The starting design is a nanobody that sits against a UPF0506 domain-containing protein from Paragonimus, using all three CDRs and some of its framework.

Target sequence: MMTGCVIFWSVLLLLTVKEARADDCKEVGEICDGTVFNRCCGELRCQRTFTSRGTCRQCIANGYLCGTDSHCCSKNCYFFQCRS

Starting nanobody: QVQLVESGGGSVQAGGSLRLSCAASGKGFSIINMGWFRQAPGKEREGVAALNTNTGTTYYADSVKGRFTVSLDNAKNTVYLQMNSLKPEDTALYYCAAVALVRVPGGTPELAAYWGQGTQVTVSA

Folding the sequences together gives this model.
């Protein structure tokens, strides 16, 4: 009986630890790279260039990679980079 | 991952025309921007023409407006650059580029960018 409870708790703990690590998103200023393991929390976006890792920000600063106007702090995405 | 394959570069005399093609392939992505950049010797890479694949909005560098036209064939995920009235200063290595949303199973799609290998355009006087 105690052996079965220990095994159950050990399995549950492993599952929760794995889920917590897989669900650990990156906060403002933390390093991101566009993968699920280094994704930004919530609506934060990975402020990066075409070739490098970046940092999580609420909006993307000028000169960094964007896909749409709403990605940029300036609300202007021009030739795949935010600008004023 | 996304792969970009360029074609259509070459040599022409000033006043001539060329049409560049860039086909995108791969799985687990949604391309949201495609376009063309160029780099001449000793100069920085600059944007030439691009489009947003969802809205159809196009962008052109001032130096090419009225001469170049970017277009998209959605069925083939292929962007084209029609270059007319070519000038010697248009001589450069032309790169296809794309911005995509890459699917993450069970998660929010991630923003990624891809470059082609480039195709040479040479315009002689």
């Amino acid at each position: 009986m105690m052996t079965g409870c220990v095994i159950f708790w050990s399995v549950l703990l492993l599952l929760t630890v794995k889920e917590a690590r897989a669900d650990d998103c990156k906060e403002v200023g933390e390093i991101c790279d566009g993968t699920v393991f280094n994704r930004c929390c919530g609506e934060l976006r990975c402020q990066r260039t075409f070739t490098s890792r970046g940092t999580c920000r609420q909006c993307i600063a000028n000169g960094y990679l964007c896909g749409t106007d709403s990605h940029c702090c300036s609300k202007n995405c021009y030739f795949f980079q935010c600008r004023s | 991952q996304v792969q970009l394959v360029e074609s259509g570069g070459g040599s022409v005399q000033a006043g001539g025309s060329l049409r560049l093609s860039c086909a995108a392939s791969g799985k687990g992505f949604s391309i949201i921007n495609m376009g063309w950049f160029r780099q001449a010797p000793g100069k920085e890479r600059e944007g030439v023409a691009a489009l947003n694949t969802n809205t159809g909005t196009t962008y052109y560098a001032d130096s090419v407006k009225g001469r170049f036209t970017v277009s998209l064939d959605n069925a083939k995920n292929t962007v084209y650059l029609q270059m007319n009235s070519l000038k010697p200063e248009d001589t450069a290595l032309y790169y296809c580029a794309a911005v995509a949303l890459v699917r993450v199973p069970g998660g929010t799609p991630e923003l990624a960018a891809y470059w082609g290998q480039g195709t040479q355009v040479t315009v002689s006087a």

Residues are numbered sequentially along each chain, not by an antibody scheme. The binder's Asn33, Phe37, Ala50, Ala97 and Val99 gather around target Phe80, while its Tyr59 lies against target Tyr78 and Phe79. Further along CDR3, Leu111 and Ala113 meet target Leu65, and the framework's Trp115 rests on target Phe50. The structures and binding effects described here, however plausible, are computed rather than measured. Each candidate carries edits to the best binder so far, the incumbent, and is compared with it.

What happens with lysine in place of Asn33, a CDR1 residue that hydrogen-bonds to the backbone of target Gly67 and touches Phe80?

Result: Predicted affinity is about the same. Lysine bonds to the backbone of target Phe79 instead and lies against Phe79 and Phe80, so one hydrogen bond may simply replace another.

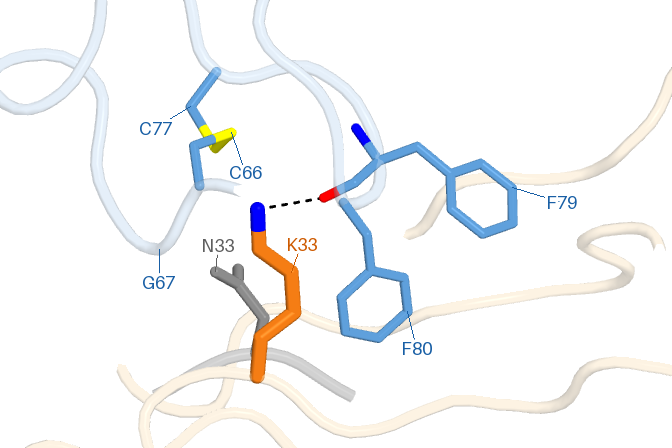
Lysine (orange) in place of Asn33 (gray), with target residues including Gly67, Phe79 and Phe80 in blue. Only one of the repeated predictions is pictured each time, with dashes for its possible hydrogen bonds; the text goes by what most predictions agree on, which may be fewer bonds.

Ala112 in CDR3 has no steady contact with the target. What does valine in place of Ala112 do?

Result: The candidate is predicted to bind about as well. Valine only grazes target Arg48 and Leu65, probably burying too little surface to matter.

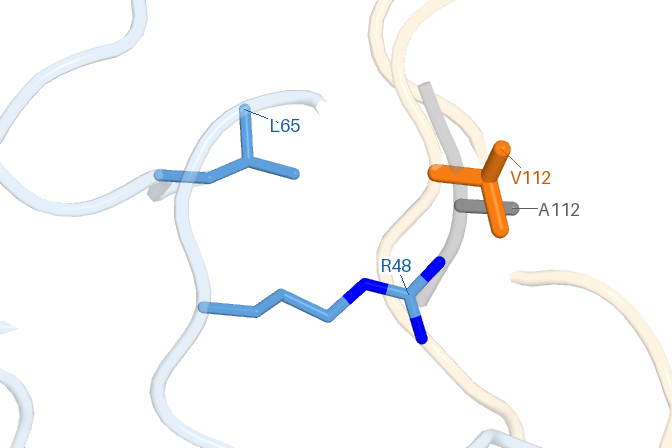
Valine in place of Ala112, with target Arg48 and Leu65.

What about arginine in place of Thr108 and glutamine in place of Ala112, two CDR3 positions without a steady partner?

Result: Predicted affinity hardly moves. Arginine forms a salt bridge with target Glu43, and glutamine hydrogen-bonds to target Gly34 and Arg48. The like charge of nearby target Arg45, and the cost of taking polar groups out of water, may cancel these gains.

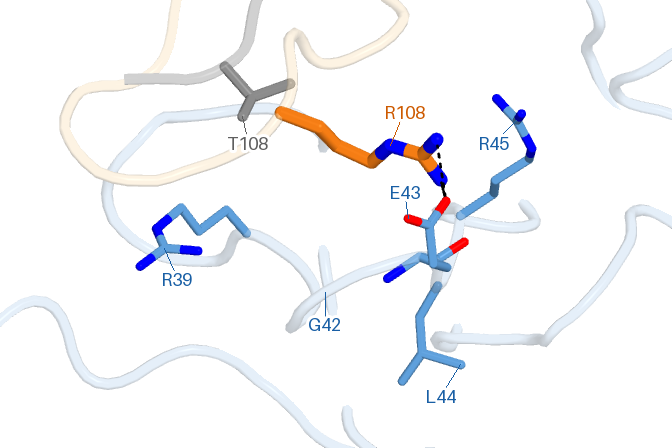
Arginine in place of Thr108, with target Gly42, Glu43 and Arg45.

Val104 in CDR3 rests on target Val36. How does leucine in place of Val104 fare?

Result: Predicted binding is essentially unchanged. Leucine shifts to target Thr35 while the binder's Pro105 takes over the old contact, apparently an even trade.

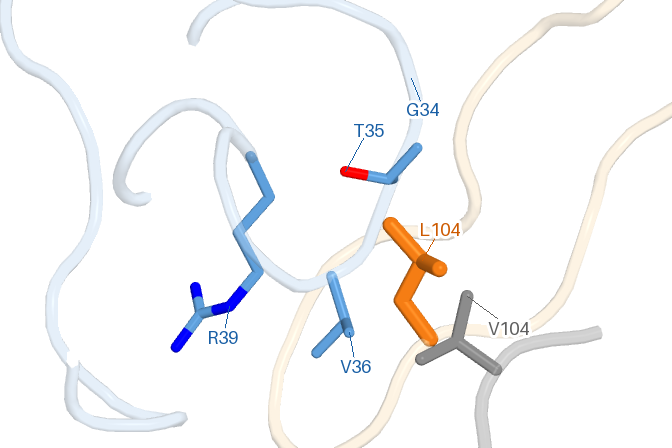
Leucine in place of Val104, with target Thr35 and Val36.

Ala97, at the base of CDR3, touches target Phe80. What follows from threonine in place of Ala97?

Result: The edit is predicted to weaken binding. Threonine contacts target Phe50 instead, and the binder's Phe37 and Glu110 lose their contacts with target Phe79 and Gly34, respectively. A branched, partly polar side chain probably suits this aromatic site less well than a methyl group.

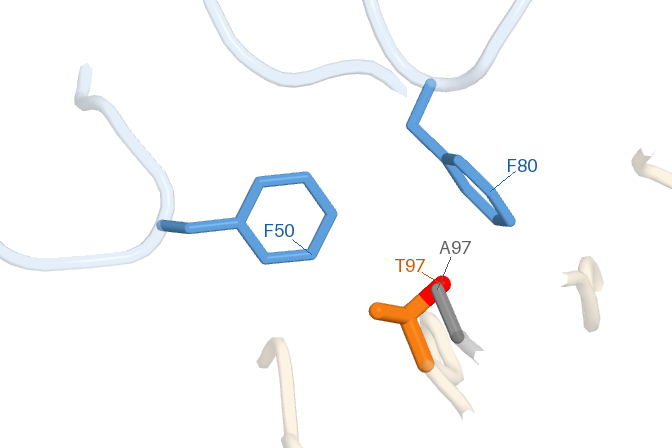
Threonine in place of Ala97, with target Phe50 and Phe80.

Asn52 in CDR2 brushes target Gly67 and Thr68, and Val99 in CDR3 lies against target Phe80. What comes of glutamine in place of Asn52 with tryptophan in place of Val99?

Result: Predicted affinity is far lower, and the binder cannot be placed reliably. The bulky indole may crowd target Phe80, but the effects of the two edits cannot be separated.

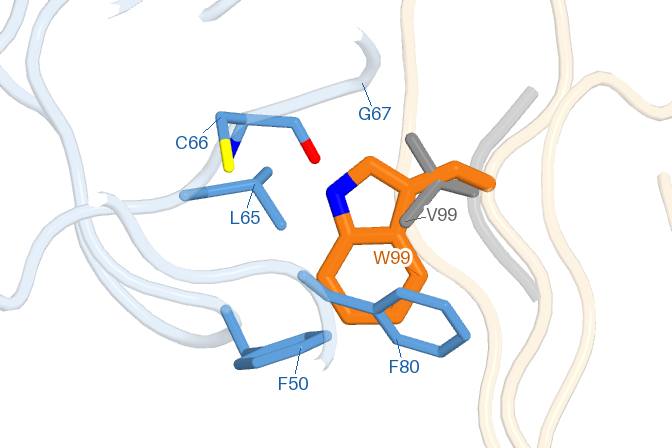
Tryptophan in place of Val99, laid onto the incumbent's pose, with target Phe50, Leu65 and Phe80.

Ile32 in CDR1 touches target Gly67, while Ala113 in CDR3 touches target Phe50 and Leu65. How do threonine in place of Ile32 and tryptophan in place of Ala113 do together?

Result: This candidate is predicted to bind worse, with no dependable structure to show why. Tryptophan could be too large for the space, though the threonine may contribute.

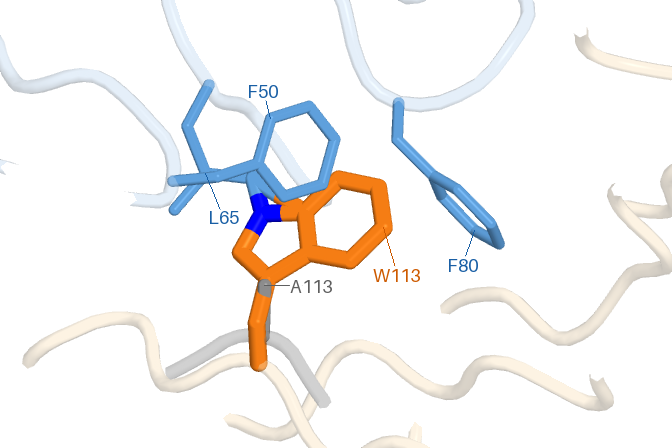
Tryptophan in place of Ala113, with target Phe50, Leu65 and Phe80.

And if threonine in place of Ile32, beside target Gly67, comes with arginine in place of Asn52, which skims target Gly67 and Thr68?

Result: Predicted affinity stays level. Threonine keeps the old contact, and arginine makes a salt bridge with target Asp69 and a hydrogen bond to the backbone of target Cys77. This points toward tryptophan as the previous candidate's problem, unless arginine is masking a cost of threonine here.

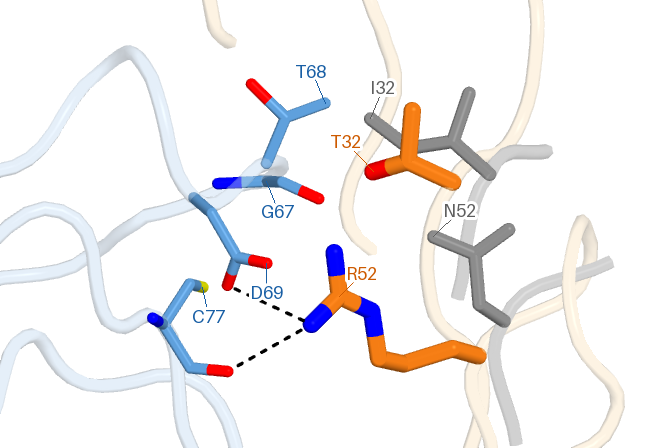
Arginine in place of Asn52 and threonine in place of Ile32, with target Gly67, Asp69 and Cys77.

Gly35 in CDR1 just reaches target Phe80, and Tyr59 in CDR2 lies on target Tyr78 and Phe79. What should we expect from glutamate in place of Gly35 and tryptophan in place of Tyr59?

Result: The pair is predicted to weaken binding greatly, and the pose becomes uncertain. Glutamate may force a charge against a nonpolar ring where there was no side chain, and tryptophan may add unwelcome bulk.

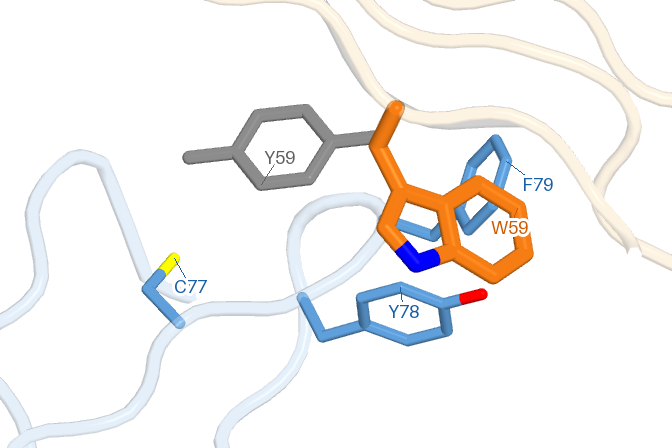
Tryptophan in place of Tyr59, laid onto the incumbent's pose, with target Tyr78 and Phe79.

Met34 in CDR1 and Ala98 in CDR3 make only glancing contact with target Phe80. What of tyrosine in place of Met34 with aspartate in place of Ala98?

Result: Predicted affinity is lower, and no trustworthy contacts are available to explain it. These positions usually face into a nanobody's core, so the edits might disturb the support for its loops.

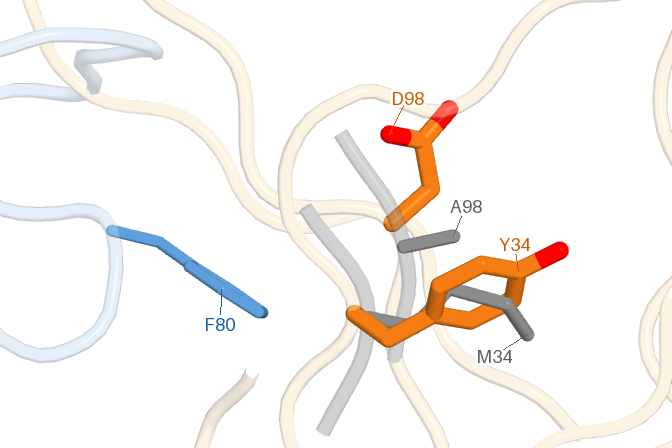
Tyrosine in place of Met34 and aspartate in place of Ala98, laid onto the incumbent's pose, with target Phe80.

In CDR3, Val99 meets target Phe80 and Glu110 meets target Gly34. Where do glutamate in place of Val99 and tyrosine in place of Glu110 lead?

Result: The candidate is predicted to bind far worse and has no reliable pose. Burying a carboxylate beside target Phe80 is a plausible cause, although the tyrosine cannot be ruled out.

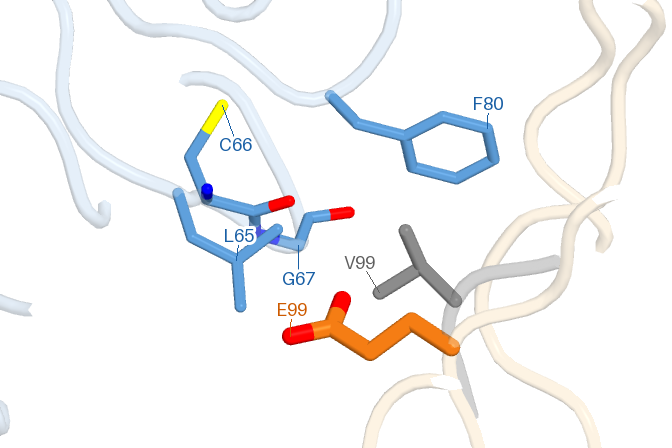
Glutamate in place of Val99, with target Leu65, Gly67 and Phe80.

Phenylalanine in place of Tyr59 removes a hydroxyl from the ring that touches target Tyr78 and Phe79. Does it matter?

Result: Predicted binding is much the same. Both contacts persist, suggesting that the hydroxyl contributes little.

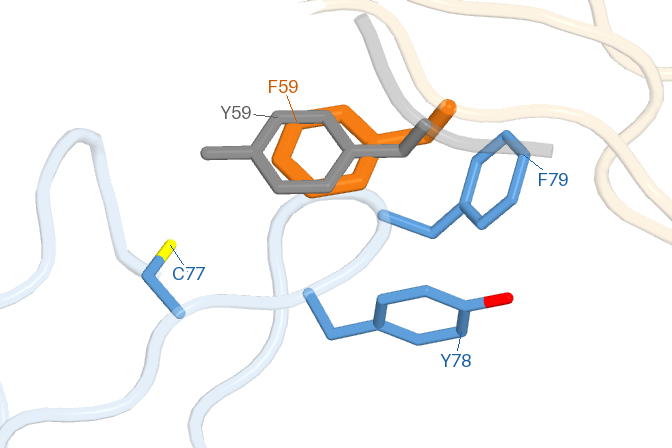
Phenylalanine in place of Tyr59, with target Tyr78 and Phe79.

The binder's Gly35 grazes target Phe80, and its Ala97 sits against that ring. What happens with asparagine in place of Gly35 and leucine in place of Ala97?

Result: Predicted affinity is much lower, and the binder's placement is unresolved. Both edits add volume where the target ring probably needs room. That reading fits the earlier candidates at these positions, without singling out either edit.

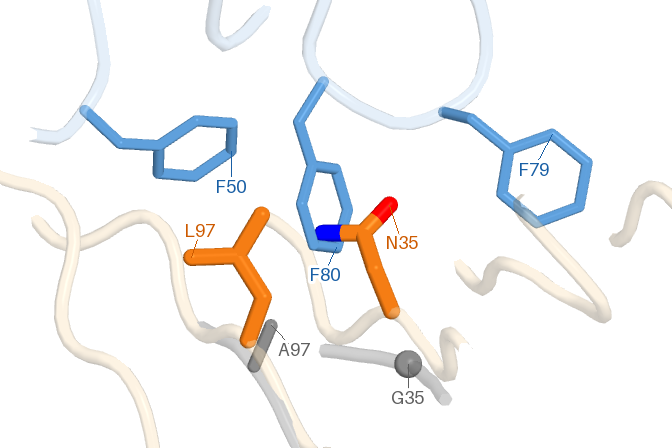
Leucine in place of Ala97 and asparagine in place of Gly35, laid onto the incumbent's pose, with target Phe50, Phe79 and Phe80.

What does threonine in place of Tyr59 do at the contact with target Tyr78 and Phe79?

Result: It is predicted to strengthen binding, and this candidate replaces the starting design as the incumbent. Threonine still touches both rings, while the binder's Ala50 loses contact with target Phe80. The contacts alone do not explain the gain; a compact side chain may let the surfaces settle together more easily.

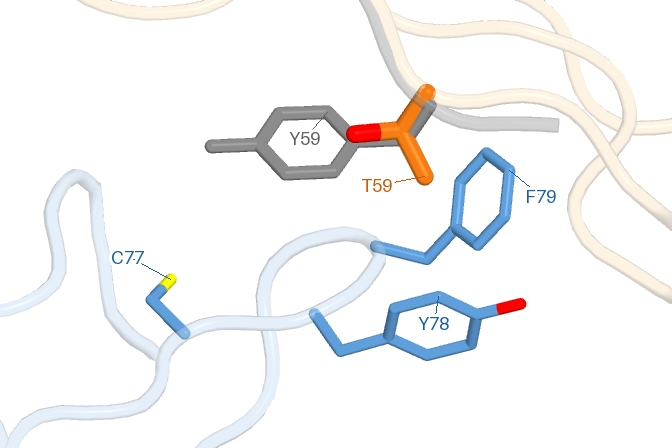
Threonine in place of Tyr59, with target Tyr78 and Phe79.

With Thr59 carried forward, the binder's Val99 touches target Gly67 and Phe80, and its Ala98 brushes the latter. How do glycine in place of Ala98 and serine in place of Val99 fare?

Result: The candidate is predicted to bind worse. Serine keeps target Phe80 but loses Gly67, and the binder's Leu111 lets go of target His71. Less nonpolar surface and a looser backbone may outweigh the new contacts made by the binder's Ala97 and Glu110.

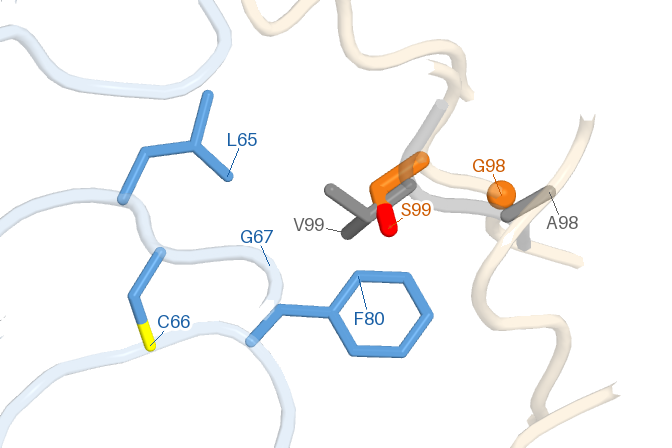
Serine in place of Val99 and glycine in place of Ala98, with target Gly67 and Phe80.

What about leucine in place of Ala113, whose methyl group meets target Phe50 and Leu65?

Result: Predicted affinity is higher, and Leu113 joins Thr59 in the incumbent. Leucine keeps both contacts and also reaches target Phe80. It seems to fill a hydrophobic gap that alanine leaves open and that rigid tryptophan may overfill.

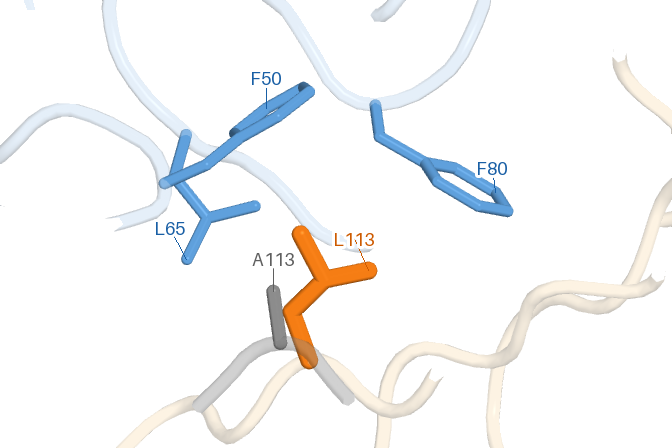
Leucine in place of Ala113, with target Phe50, Leu65 and Phe80.

In CDR2, Asn52 now only skims target Thr68, and Thr57 has no steady partner. What comes of leucine in place of Asn52 with arginine in place of Thr57?

Result: The pair is predicted to strengthen binding, and both edits are kept. Arginine forms a salt bridge with target Asp69, while leucine lightly touches target Gly67 and Thr68. The binder's Glu110 gains a hydrogen bond to the backbone of target Cys40, and its Val104 leaves target Val36. The salt bridge is a tempting explanation, but neither edit is tested alone, and the earlier candidate that bridges to the same aspartate from position 52 shows no net gain.

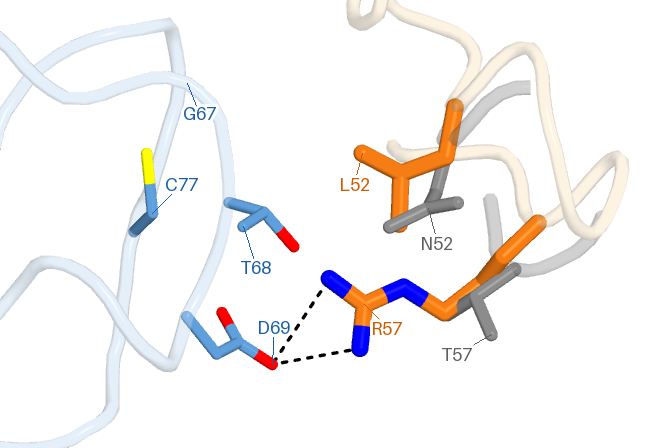
Leucine in place of Asn52 and arginine in place of Thr57, with target Gly67, Thr68 and Asp69.

The best design overall carries Leu52, Arg57, Thr59 and Leu113. It is predicted to bind far better than the starting design, and its interface is modelled with confidence.

Final nanobody: QVQLVESGGGSVQAGGSLRLSCAASGKGFSIINMGWFRQAPGKEREGVAALLTNTGRTTYADSVKGRFTVSLDNAKNTVYLQMNSLKPEDTALYYCAAVALVRVPGGTPELALYWGQGTQVTVSA

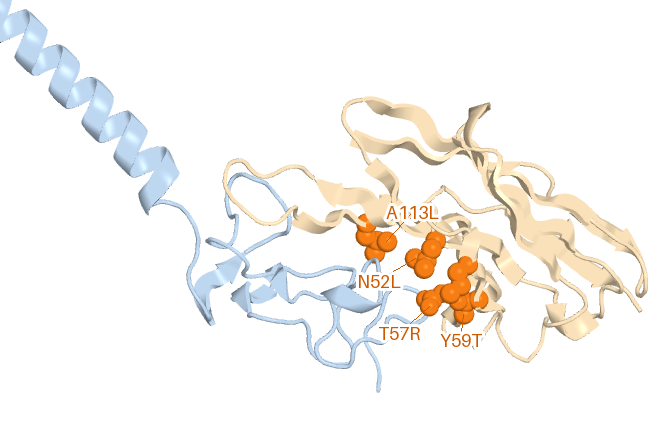
The final complex, with the target pale blue, the binder pale orange and side chains that differ from the start as orange spheres.

What, then, does this target want from a binder? The predictions favor a close, mostly nonpolar fit around target Phe50, Leu65, Phe79 and Phe80. On the binder, that means small residues at 35 and 97, valine at 99 and a medium aliphatic side chain such as leucine at 113. The binder's Phe37, Ala50, Leu111 and Trp115 complete this surface, though no edit tests them, and its Asn33 supplies a hydrogen bond to the target backbone.

At the edge, the predictions favor compact threonine over an aromatic ring at binder position 59, and Arg57 facing target Asp69 together with Leu52. They disfavor candidates that bring bulk, charge or polarity to binder positions 35, 97 and 99, although much of that evidence comes from paired edits. Extra hydrogen bonds and salt bridges around the rim do not reliably raise predicted affinity.